# Nanobody mutations against a tetratricopeptide repeat protein

The target was a tetratricopeptide repeat protein from Gammaproteobacteria.

Target sequence: MALIENLEAMLAQGKDSAMLRFGLGSAYFNERRYDEAIPHLRHCLTLDSGYTAAYKLLGRSLQKQGQPEEAYDVLQIGLEKALASGDKQIEREIRTFLKKNEA

Starting nanobody, numbered sequentially along the chain: QVQLQESGGGLVQAGGSLRLSCAASGRTVDLYGFGWFRQAPGKEREFVAAISASGGTTNYADSVKGRFTISRDNAKNTVYLQMNSLKPEDTAVYYCAATLFKSTRGRYDYWGQGTQVTVSS

A model of the two together, with the target as the first chain:
Amino acid sequence: MALIENLEAMLAQGKDSAMLRFGLGSAYFNERRYDEAIPHLRHCLTLDSGYTAAYKLLGRSLQKQGQPEEAYDVLQIGLEKALASGDKQIEREIRTFLKKNEA
Amino acid sequence: QVQLQESGGGLVQAGGSLRLSCAASGRTVDLYGFGWFRQAPGKEREFVAAISASGGTTNYADSVKGRFTISRDNAKNTVYLQMNSLKPEDTAVYYCAATLFKSTRGRYDYWGQGTQVTVSS
């Protein structure tokens, strides 16, 4: 509640950045408000397509919202980005979420 | 933030083939799914085909399934529509469209100006 309100206030002040968008997306995600997380995580990626953690959270949010086809696409791109950057933790987490999409 | 330019339209005989291209430019084009739509004179615009950002998912309208193939070349940021066994009913302006990630029949955020395809009897 207070965290999200503070981040929203920063956005309203024009501090629109990939980091702020990820912060909002993550905060909504942690509250299980996936429908509200998704637009911020998408916007994060349009500002910085190398923001590998955003692919992870966006993909998971889409799975939770019953959109497994879009989740697959997001997670596959995120996996490619994590491999290119050497981010092994994000790579492992994305592979785990991809397996859940196959269920 | 994404700009789309179609090409490859023209006049073709029924039973013939044509390949449309959609050149995409802008930021993060590799994150976009693409669709082809068409609009005949006096008719509503209709969905033709779509391909996801990863290229792993495609969708086709029933009227073109088996005749048209959508594909993408990410190295060239270009989407293609291979149209085979063309019929006069395929005559329309064809539009390329883009949206983040999806291969959906739904809403698309960016649109090209269109390219005319005319199939003569």
């Amino acid at each position: 509640m207070a965290l999200i309100e503070n981040l929203e206030a920063m956005l309203a002040q024009g501090k629109d950045s990939a980091m702020l968008r990820f912060g909002l997306g993550s905060a909504y995600f942690n509250e299980r408000r996936y429908d509200e997380a998704i637009p911020h995580l998408r916007h994060c990626l349009t500002l910085d397509s190398g923001y590998t953690a955003a692919y992870k959270l966006l993909g998971r949010s889409l799975q939770k919202q019953g959109q497994p086809e879009e989740a697959y696409d997001v997670l596959q791109i995120g996996l490619e980005k994590a491999l290119a950057s050497g981010d092994k933790q994000i790579e492992r987490e994305i592979r785990t979420f991809l397996k859940k999409n196959e269920a | 933030q994404v700009q789309l330019q179609e090409s490859g339209g023209g006049l073709v005989q029924a039973g013939g083939s044509l390949r449309l291209s959609c050149a995409a430019s802008g930021r993060t084009v590799d994150l976009y799914g693409f669709g082809w739509f068409r609009q005949a004179p006096g008719k509503e615009r209709e969905f033709v085909a779509a391909i996801s950002a990863s290229g792993g998912t495609t969708n086709y309208a029933d009227s073109v399934k088996g005749r048209f193939t959508i594909s993408r070349d990410n190295a060239k940021n270009t989407v293609y529509l291979q149209m085979n066994s063309l019929k006069p009913e395929d005559t329309a302006v064809y539009y390329c469209a883009a949206t983040l990630f999806k291969s959906t029949r739904g809403r698309y955020d960016y649109w090209g100006q269109g390219t005319q395809v005319t199939v003569s009897s």

All structures and outcomes here are a model's predictions, and none has been checked by experiment.

## 1. D30S and K102E

With D30S and K102E, predicted binding was reduced relative to the starting design, the first incumbent. The nanobody's Asp30, in CDR1, had formed a salt bridge with target Lys81, while its Lys102, in CDR3, had rested against target Glu70. The mutant could not be placed reliably. Losing the salt bridge or bringing two acids together could each explain the decline.

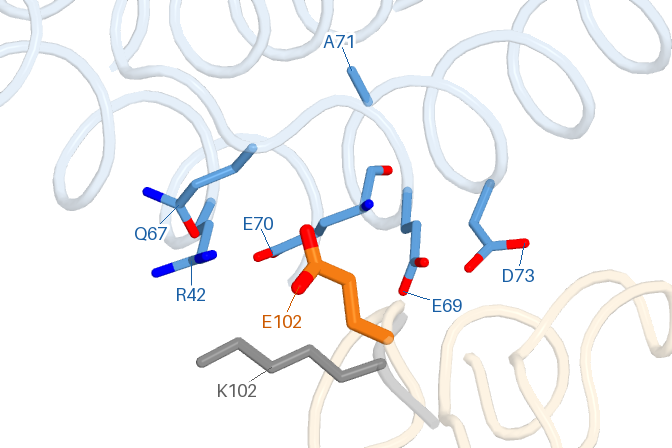
K102E near target Glu69, Glu70 and Asp73, overlaid on the earlier pose, with the old side chain gray, the new one orange and target residues blue. Throughout, dashed lines are the polar contacts of just the one model drawn; the text counts only contacts that most of the models share.

## 2. L31G and S54R

L31G with S54R made the nanobody less likely to bind, by the model. Its Leu31 had lain against target Leu45, Ser49, Tyr55 and Ile77, and its Ser54, in CDR2, had hydrogen-bonded to target Asp73. No dependable pose emerged. Glycine probably left a largely hydrophobic patch uncovered, and arginine may have been too long for serine's place despite its complementary charge.

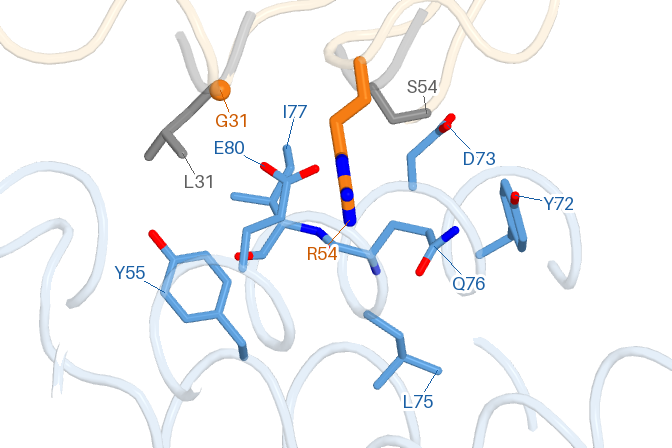
S54R and L31G on the earlier pose, with target Tyr55, Asp73, Gln76 and Ile77.

## 3. D30E and K102R

D30E and K102R improved predicted binding, and this mutant became the incumbent. The nanobody's Glu30 kept the salt bridge to target Lys81 and added a hydrogen bond to Ser49, in a target loop. Its Arg102 stayed against target Glu70, now forming a salt bridge, and hydrogen-bonded to target Gln67. Both mutations preserved charge while extending reach, and either may have supplied the gain.

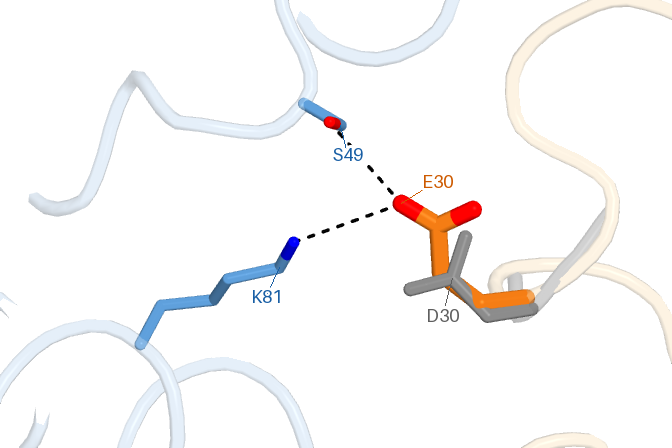
D30E with target Ser49 and Lys81.

## 4. A53G and T104R

Predicted binding was greatly reduced by A53G with T104R. The nanobody's Ala53, in CDR2, had only grazed target Ile77, and its Thr104, in CDR3, had made no consistent contact. The mutant had no trustworthy placement, and such marginal contacts did not explain so large a loss.

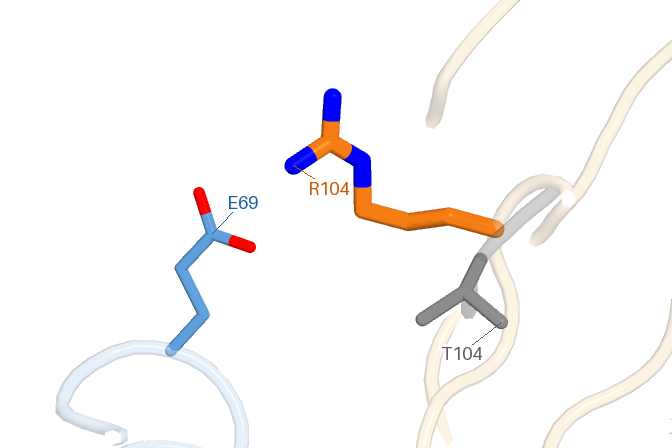
T104R and target Glu69, superimposed on the earlier pose.

## 5. L100S and R102W

The mutant carrying L100S and R102W was much less likely to bind, by the model. In CDR3, Leu100 had leaned on target Arg42 and Thr46, and Arg102 had engaged target Gln67 and Glu70. The model found no convincing pose. Serine offers little nonpolar surface and tryptophan cannot form a salt bridge, so either mutation could have been costly.

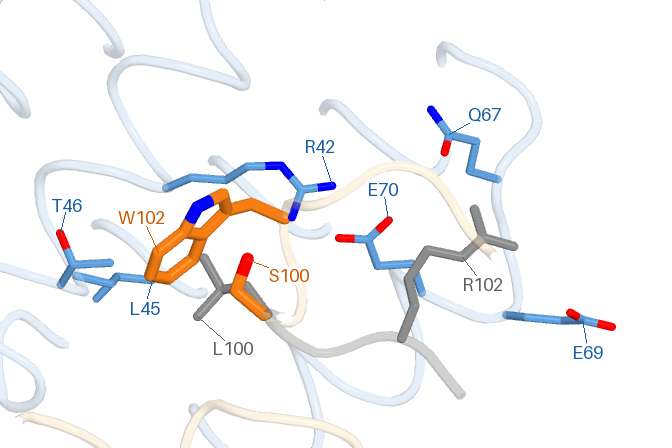
R102W and L100S on the earlier pose, with target Arg42, Thr46, Gln67 and Glu70.

## 6. E30G and R102N

E30G and R102N sharply reduced predicted binding. The nanobody's Glu30 had held target Ser49 and Lys81, and its Arg102 had held target Gln67 and Glu70. The mutant's position was uncertain. Neutral replacements ruled out the salt bridges from both CDR1 and CDR3, a plausible cause of the loss.

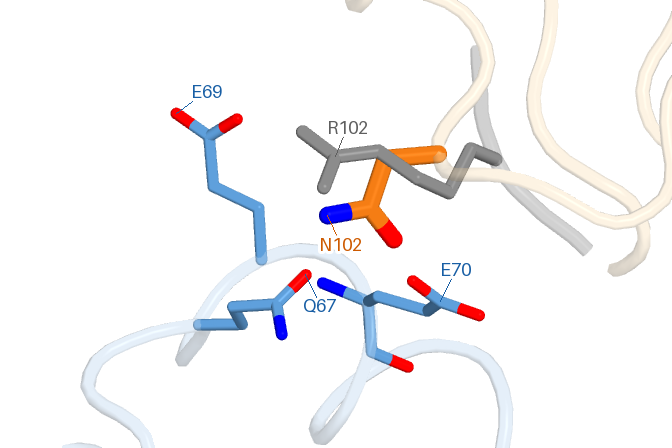
R102N overlaid on the earlier pose, beside target Gln67, Glu69 and Glu70.

## 7. G56Y and T104R

With G56Y and T104R, predicted binding was improved, and both mutations were carried forward. In CDR2, Gly56 had made no lasting contact, whereas Tyr56 lay against the helical target residues Tyr72 and Gln76. The backbones of nanobody Ala53 and Ser54 also gained hydrogen bonds to target Asp73. Arg104, previously an uninvolved threonine, merely brushed target Gln67.

Since T104R had also appeared in mutant 4, it could not guarantee a gain. The tyrosine, whose broad ring can cover a helix surface, seemed the likelier contributor, though it was not tested alone.

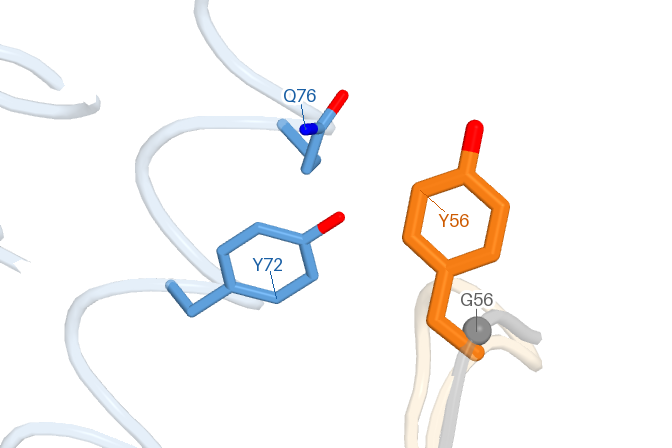
G56Y with target Tyr72 and Gln76.

## 8. F101S and R102H

F101S with R102H left the nanobody far less likely to bind, by the model. Its Phe101 had nestled among target Leu45, Tyr55, Leu58, Val74 and Ile77, but Ser101 only skimmed target Arg42 and Glu70. His102 exchanged arginine's salt bridge to Glu70 for a hydrogen bond to target Asp73 and contact with Val74. Nanobody Leu100 also lost its packing against Arg42. The new contacts apparently could not make up for the missing hydrophobic ring and salt bridge.

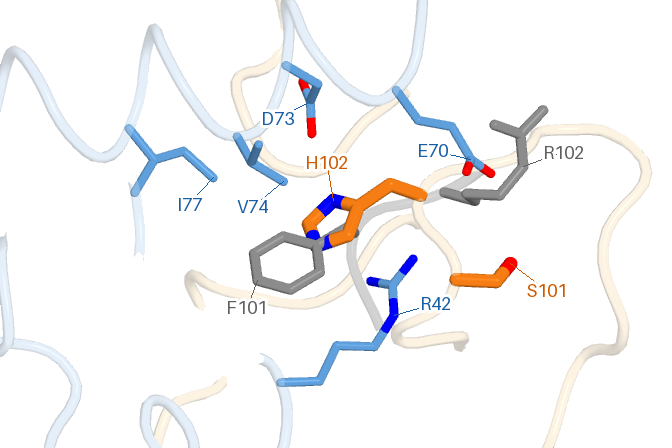
F101S and R102H with target Arg42, Glu70, Asp73, Val74 and Ile77, the old binder overlaid on the new pose.

## 9. A53G and R102P

A53G and R102P improved predicted binding and produced the next incumbent. The nanobody's Gly53 kept alanine's backbone hydrogen bond to target Asp73. Its Pro102 gave up the salt bridge and made only light contact with target Glu70 and Asp73.

The surrounding contacts shifted. Nanobody Arg27 gained a hydrogen bond to the backbone of target Thr46, Glu30 settled against target Lys81, and Phe101 met target Arg42, while Leu100 let go of Arg42 and Thr46. Proline restricts the backbone and may have favored this arrangement. A53G had also been part of mutant 4, so its effect could not be judged apart from its context.

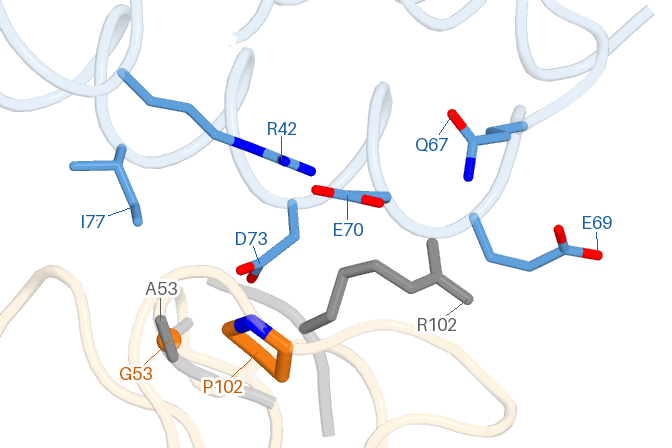
R102P and A53G with target Arg42, Glu70, Asp73 and Ile77.

## 10. T28G and T99L

Predicted binding was much reduced with T28G and T99L. In CDR1, Thr28 had touched target Ser49, whereas Thr99, in CDR3, had no regular partner on the target. No reliable pose was obtained. Glycine may have removed that contact and loosened CDR1, or leucine may have disturbed CDR3 from within.

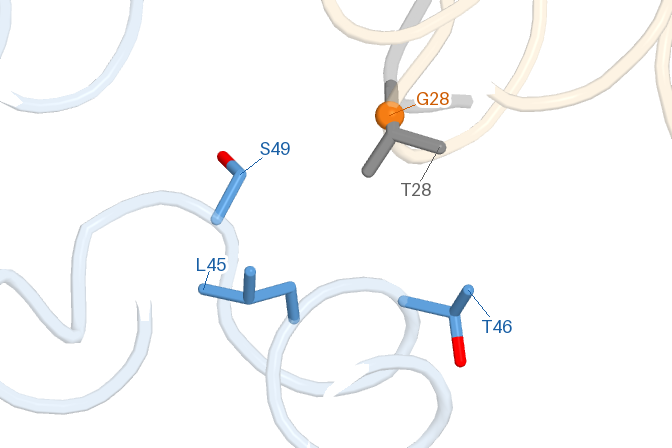
T28G with target Leu45, Thr46 and Ser49.

## 11. F101W and R104P

The F101W and R104P mutant was less likely to bind, by the model. The incumbent's Phe101 sat against target Arg42, Leu45 and Thr46. Trp101 kept Arg42 but traded the other two for target Leu58. Pro104 lost arginine's faint contact with target Glu69, and nanobody Arg27 gained a hydrogen bond to the backbone of target Leu47. The larger ring may have fitted less well, although proline could also have altered CDR3.

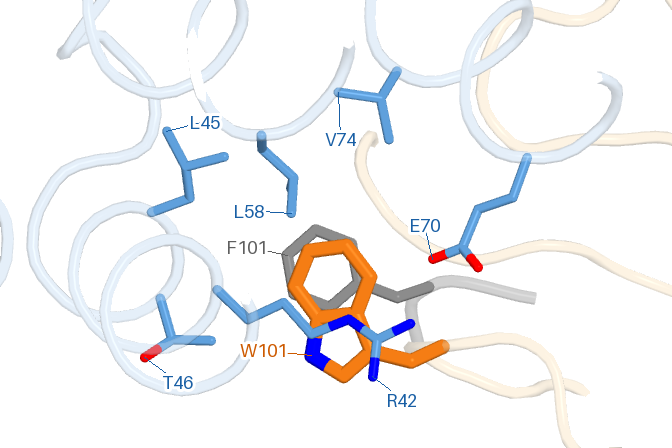
F101W with target Arg42, Leu45, Thr46 and Leu58.

## 12. Y56Q and P102K

Y56Q and P102K reduced predicted binding substantially. The nanobody's Tyr56 had covered target Gln76, and its Pro102 had sat at the fringe of target Glu70 and Asp73. The mutant could not be positioned with confidence. Both replacements exchanged a ring for a flexible chain, possibly costing packing in CDR2 and rigidity in CDR3.

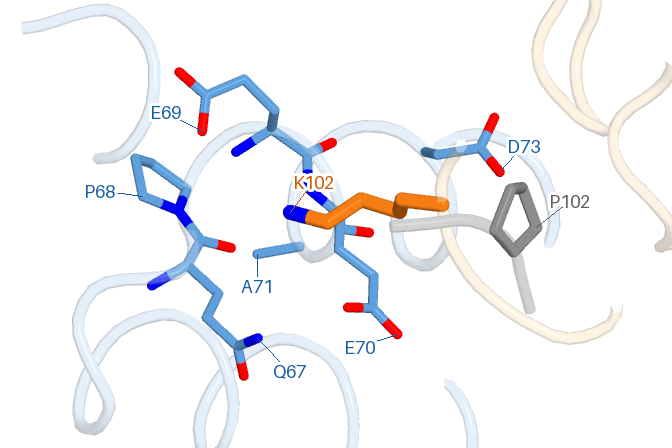
P102K on the earlier pose, near target Glu69, Glu70 and Asp73.

## 13. S52K and R104H

By the model, S52K with R104H made binding much less likely. In CDR2, Ser52 had pressed against target Asp73 and hydrogen-bonded to it, while Arg104, in CDR3, had scarcely reached target Glu69. The mutant had no well-defined pose. As with S54R, a long basic side chain may have been unable to replace a compact hydroxyl beside Asp73, though R104H could have contributed.

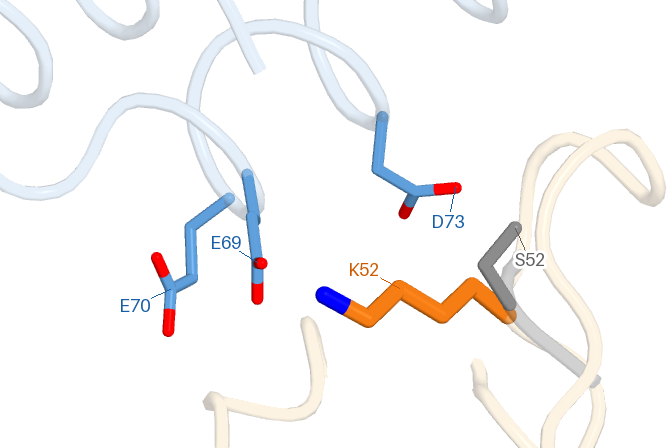
S52K with target Glu69, Glu70 and Asp73.

## 14. G53S and P102K

G53S and P102K brought a large reduction in predicted binding. The nanobody's Ser53 kept glycine's backbone hydrogen bond to target Asp73 and added one from its side chain. Lys102 only grazed target Glu70, losing proline's light touch on Asp73. The pose shifted, and CDR1 lost the Arg27 bond to target Thr46, the Thr28 contact with Ser49 and the Glu30 packing against Lys81.

A local hydrogen bond thus came with losses elsewhere. P102K was shared with mutant 12, which cast suspicion on it without isolating it.

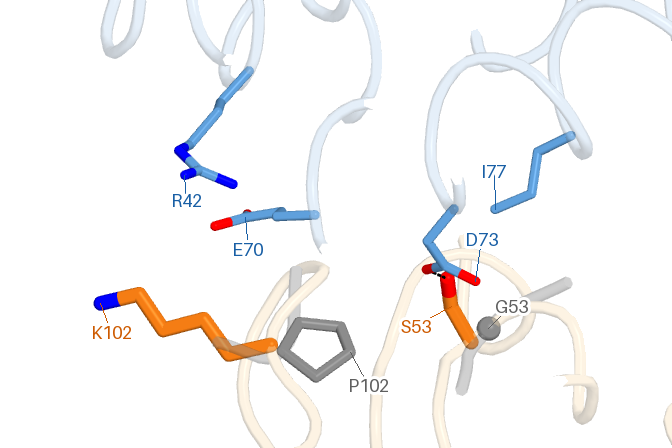
G53S and P102K with target Arg42, Glu70, Asp73 and Ile77.

## 15. E30S and S54G

With E30S and S54G, the nanobody was far less likely to bind, by the model. Its Glu30 had linked target Ser49 and Lys81. Its Ser54 had hydrogen-bonded to target Asp73 through both backbone and side chain, and touched target Gln76. No credible pose remained. Removing the carboxylate and the hydroxyl probably weakened the hold of CDR1 and CDR2 together.

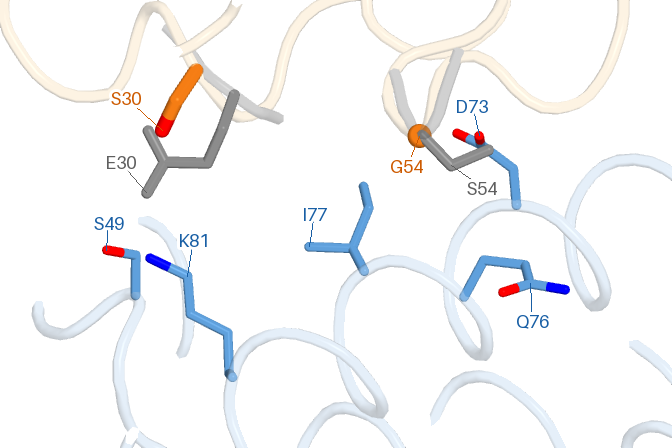
S54G and E30S superimposed on the earlier pose, with target Ser49, Asp73, Gln76 and Lys81.

## 16. T28Q and G53H

Predicted binding was strongly reduced by T28Q and G53H. The nanobody's Thr28 had rested on target Ser49, and its Gly53 had bonded through the backbone to target Asp73. The model could not settle on a placement. Histidine may have crowded the close approach to that helix, or glutamine may have fitted poorly at the Ser49 loop.

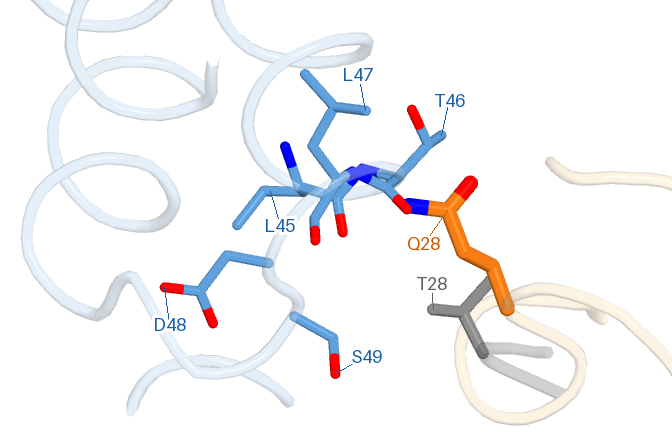
T28Q on the earlier pose, beside target Thr46, Leu47, Asp48 and Ser49.

## 17. E30D and G53F

E30D with G53F also greatly reduced predicted binding, and the resulting pose was unreliable. Aspartate retained the charge that nanobody Glu30 had offered target Lys81, but had not bonded to target Ser49 in the starting design. Since aspartate had at least supported a pose there, the stronger suspect was phenylalanine, a bulky ring where nanobody Gly53 had approached target Asp73.

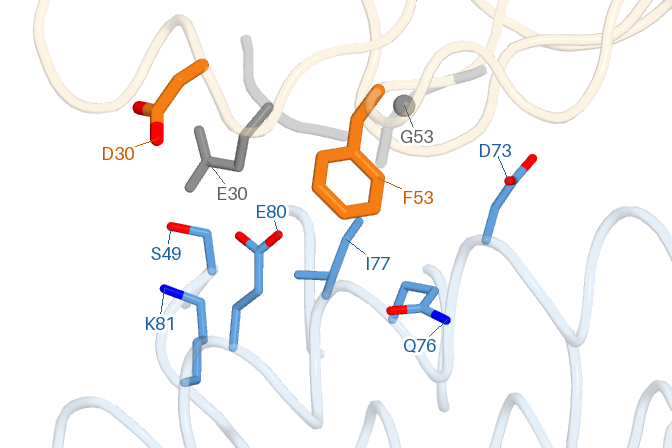
G53F and E30D with target Ser49, Asp73, Ile77 and Lys81.

## 18. P102Y and R107E

P102Y and R107E left predicted binding essentially unchanged, and the incumbent was retained. In CDR3, Tyr102 lay against target Glu69 and Asp73, a fuller contact than proline's, while position 107 engaged the target neither before nor after. Nanobody Thr28, Leu31 and Ser54 gained contacts with target Thr46, Ser49 and Ile77, respectively. However, the Arg27 bond to Thr46 disappeared, as did the packing of Glu30 against Lys81 and of Ser54 against Asp73. Gains and losses appeared to balance.

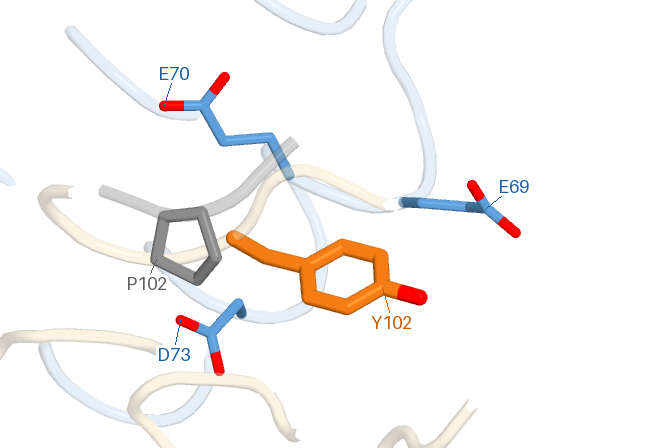
P102Y with target Glu69, Glu70 and Asp73.

## What this target wants from a binder

The best design was mutant 9, carrying D30E, A53G, G56Y, K102P and T104R relative to the start. Its predicted binding was greatly improved over the starting nanobody's, although the modelled interface was only moderately confident.

Final sequence: QVQLQESGGGLVQAGGSLRLSCAASGRTVELYGFGWFRQAPGKEREFVAAISGSGYTTNYADSVKGRFTISRDNAKNTVYLQMNSLKPEDTAVYYCAATLFPSRRGRYDYWGQGTQVTVSS

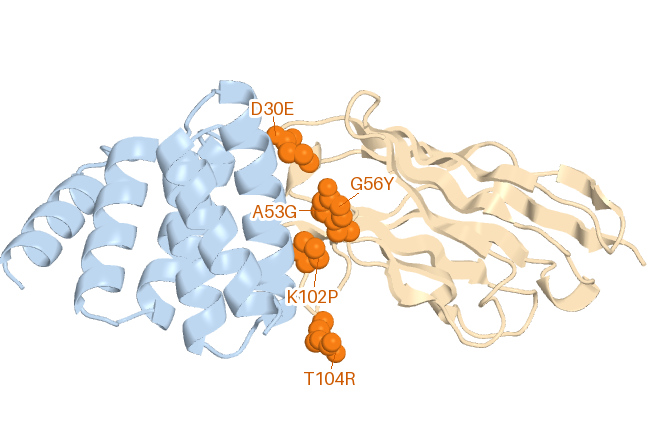
The final complex, with the target pale blue, the binder pale orange and side chains that differ from the start as orange spheres.

Mutations always came in pairs, so single-position preferences remained inferences. In CDR1, the predictions favored glutamate at 30, long enough to reach both target Ser49 and Lys81. They also favored keeping Leu31 against target Leu45 and Tyr55, and Thr28 against Ser49, while Arg27 bonded to the backbone of target Thr46.

In CDR2, they favored small residues around target Asp73: serine at 52 and 54, and glycine at 53, where alanine was also workable. Tyrosine at 56 covered target Gln76.

In CDR3, they favored phenylalanine at 101, against target Arg42, Leu45 and Thr46. Position 102 depended on context: arginine and proline each appeared in an improved mutant, and tyrosine was tolerated, so a salt bridge to target Glu70 was not essential. Arg104 was carried along with little contact.

The predictions argued against removing the acid at nanobody position 30, stripping the hydrophobic side chains from 31 or 101, crowding 52 to 54 with large residues, or returning Pro102 to lysine.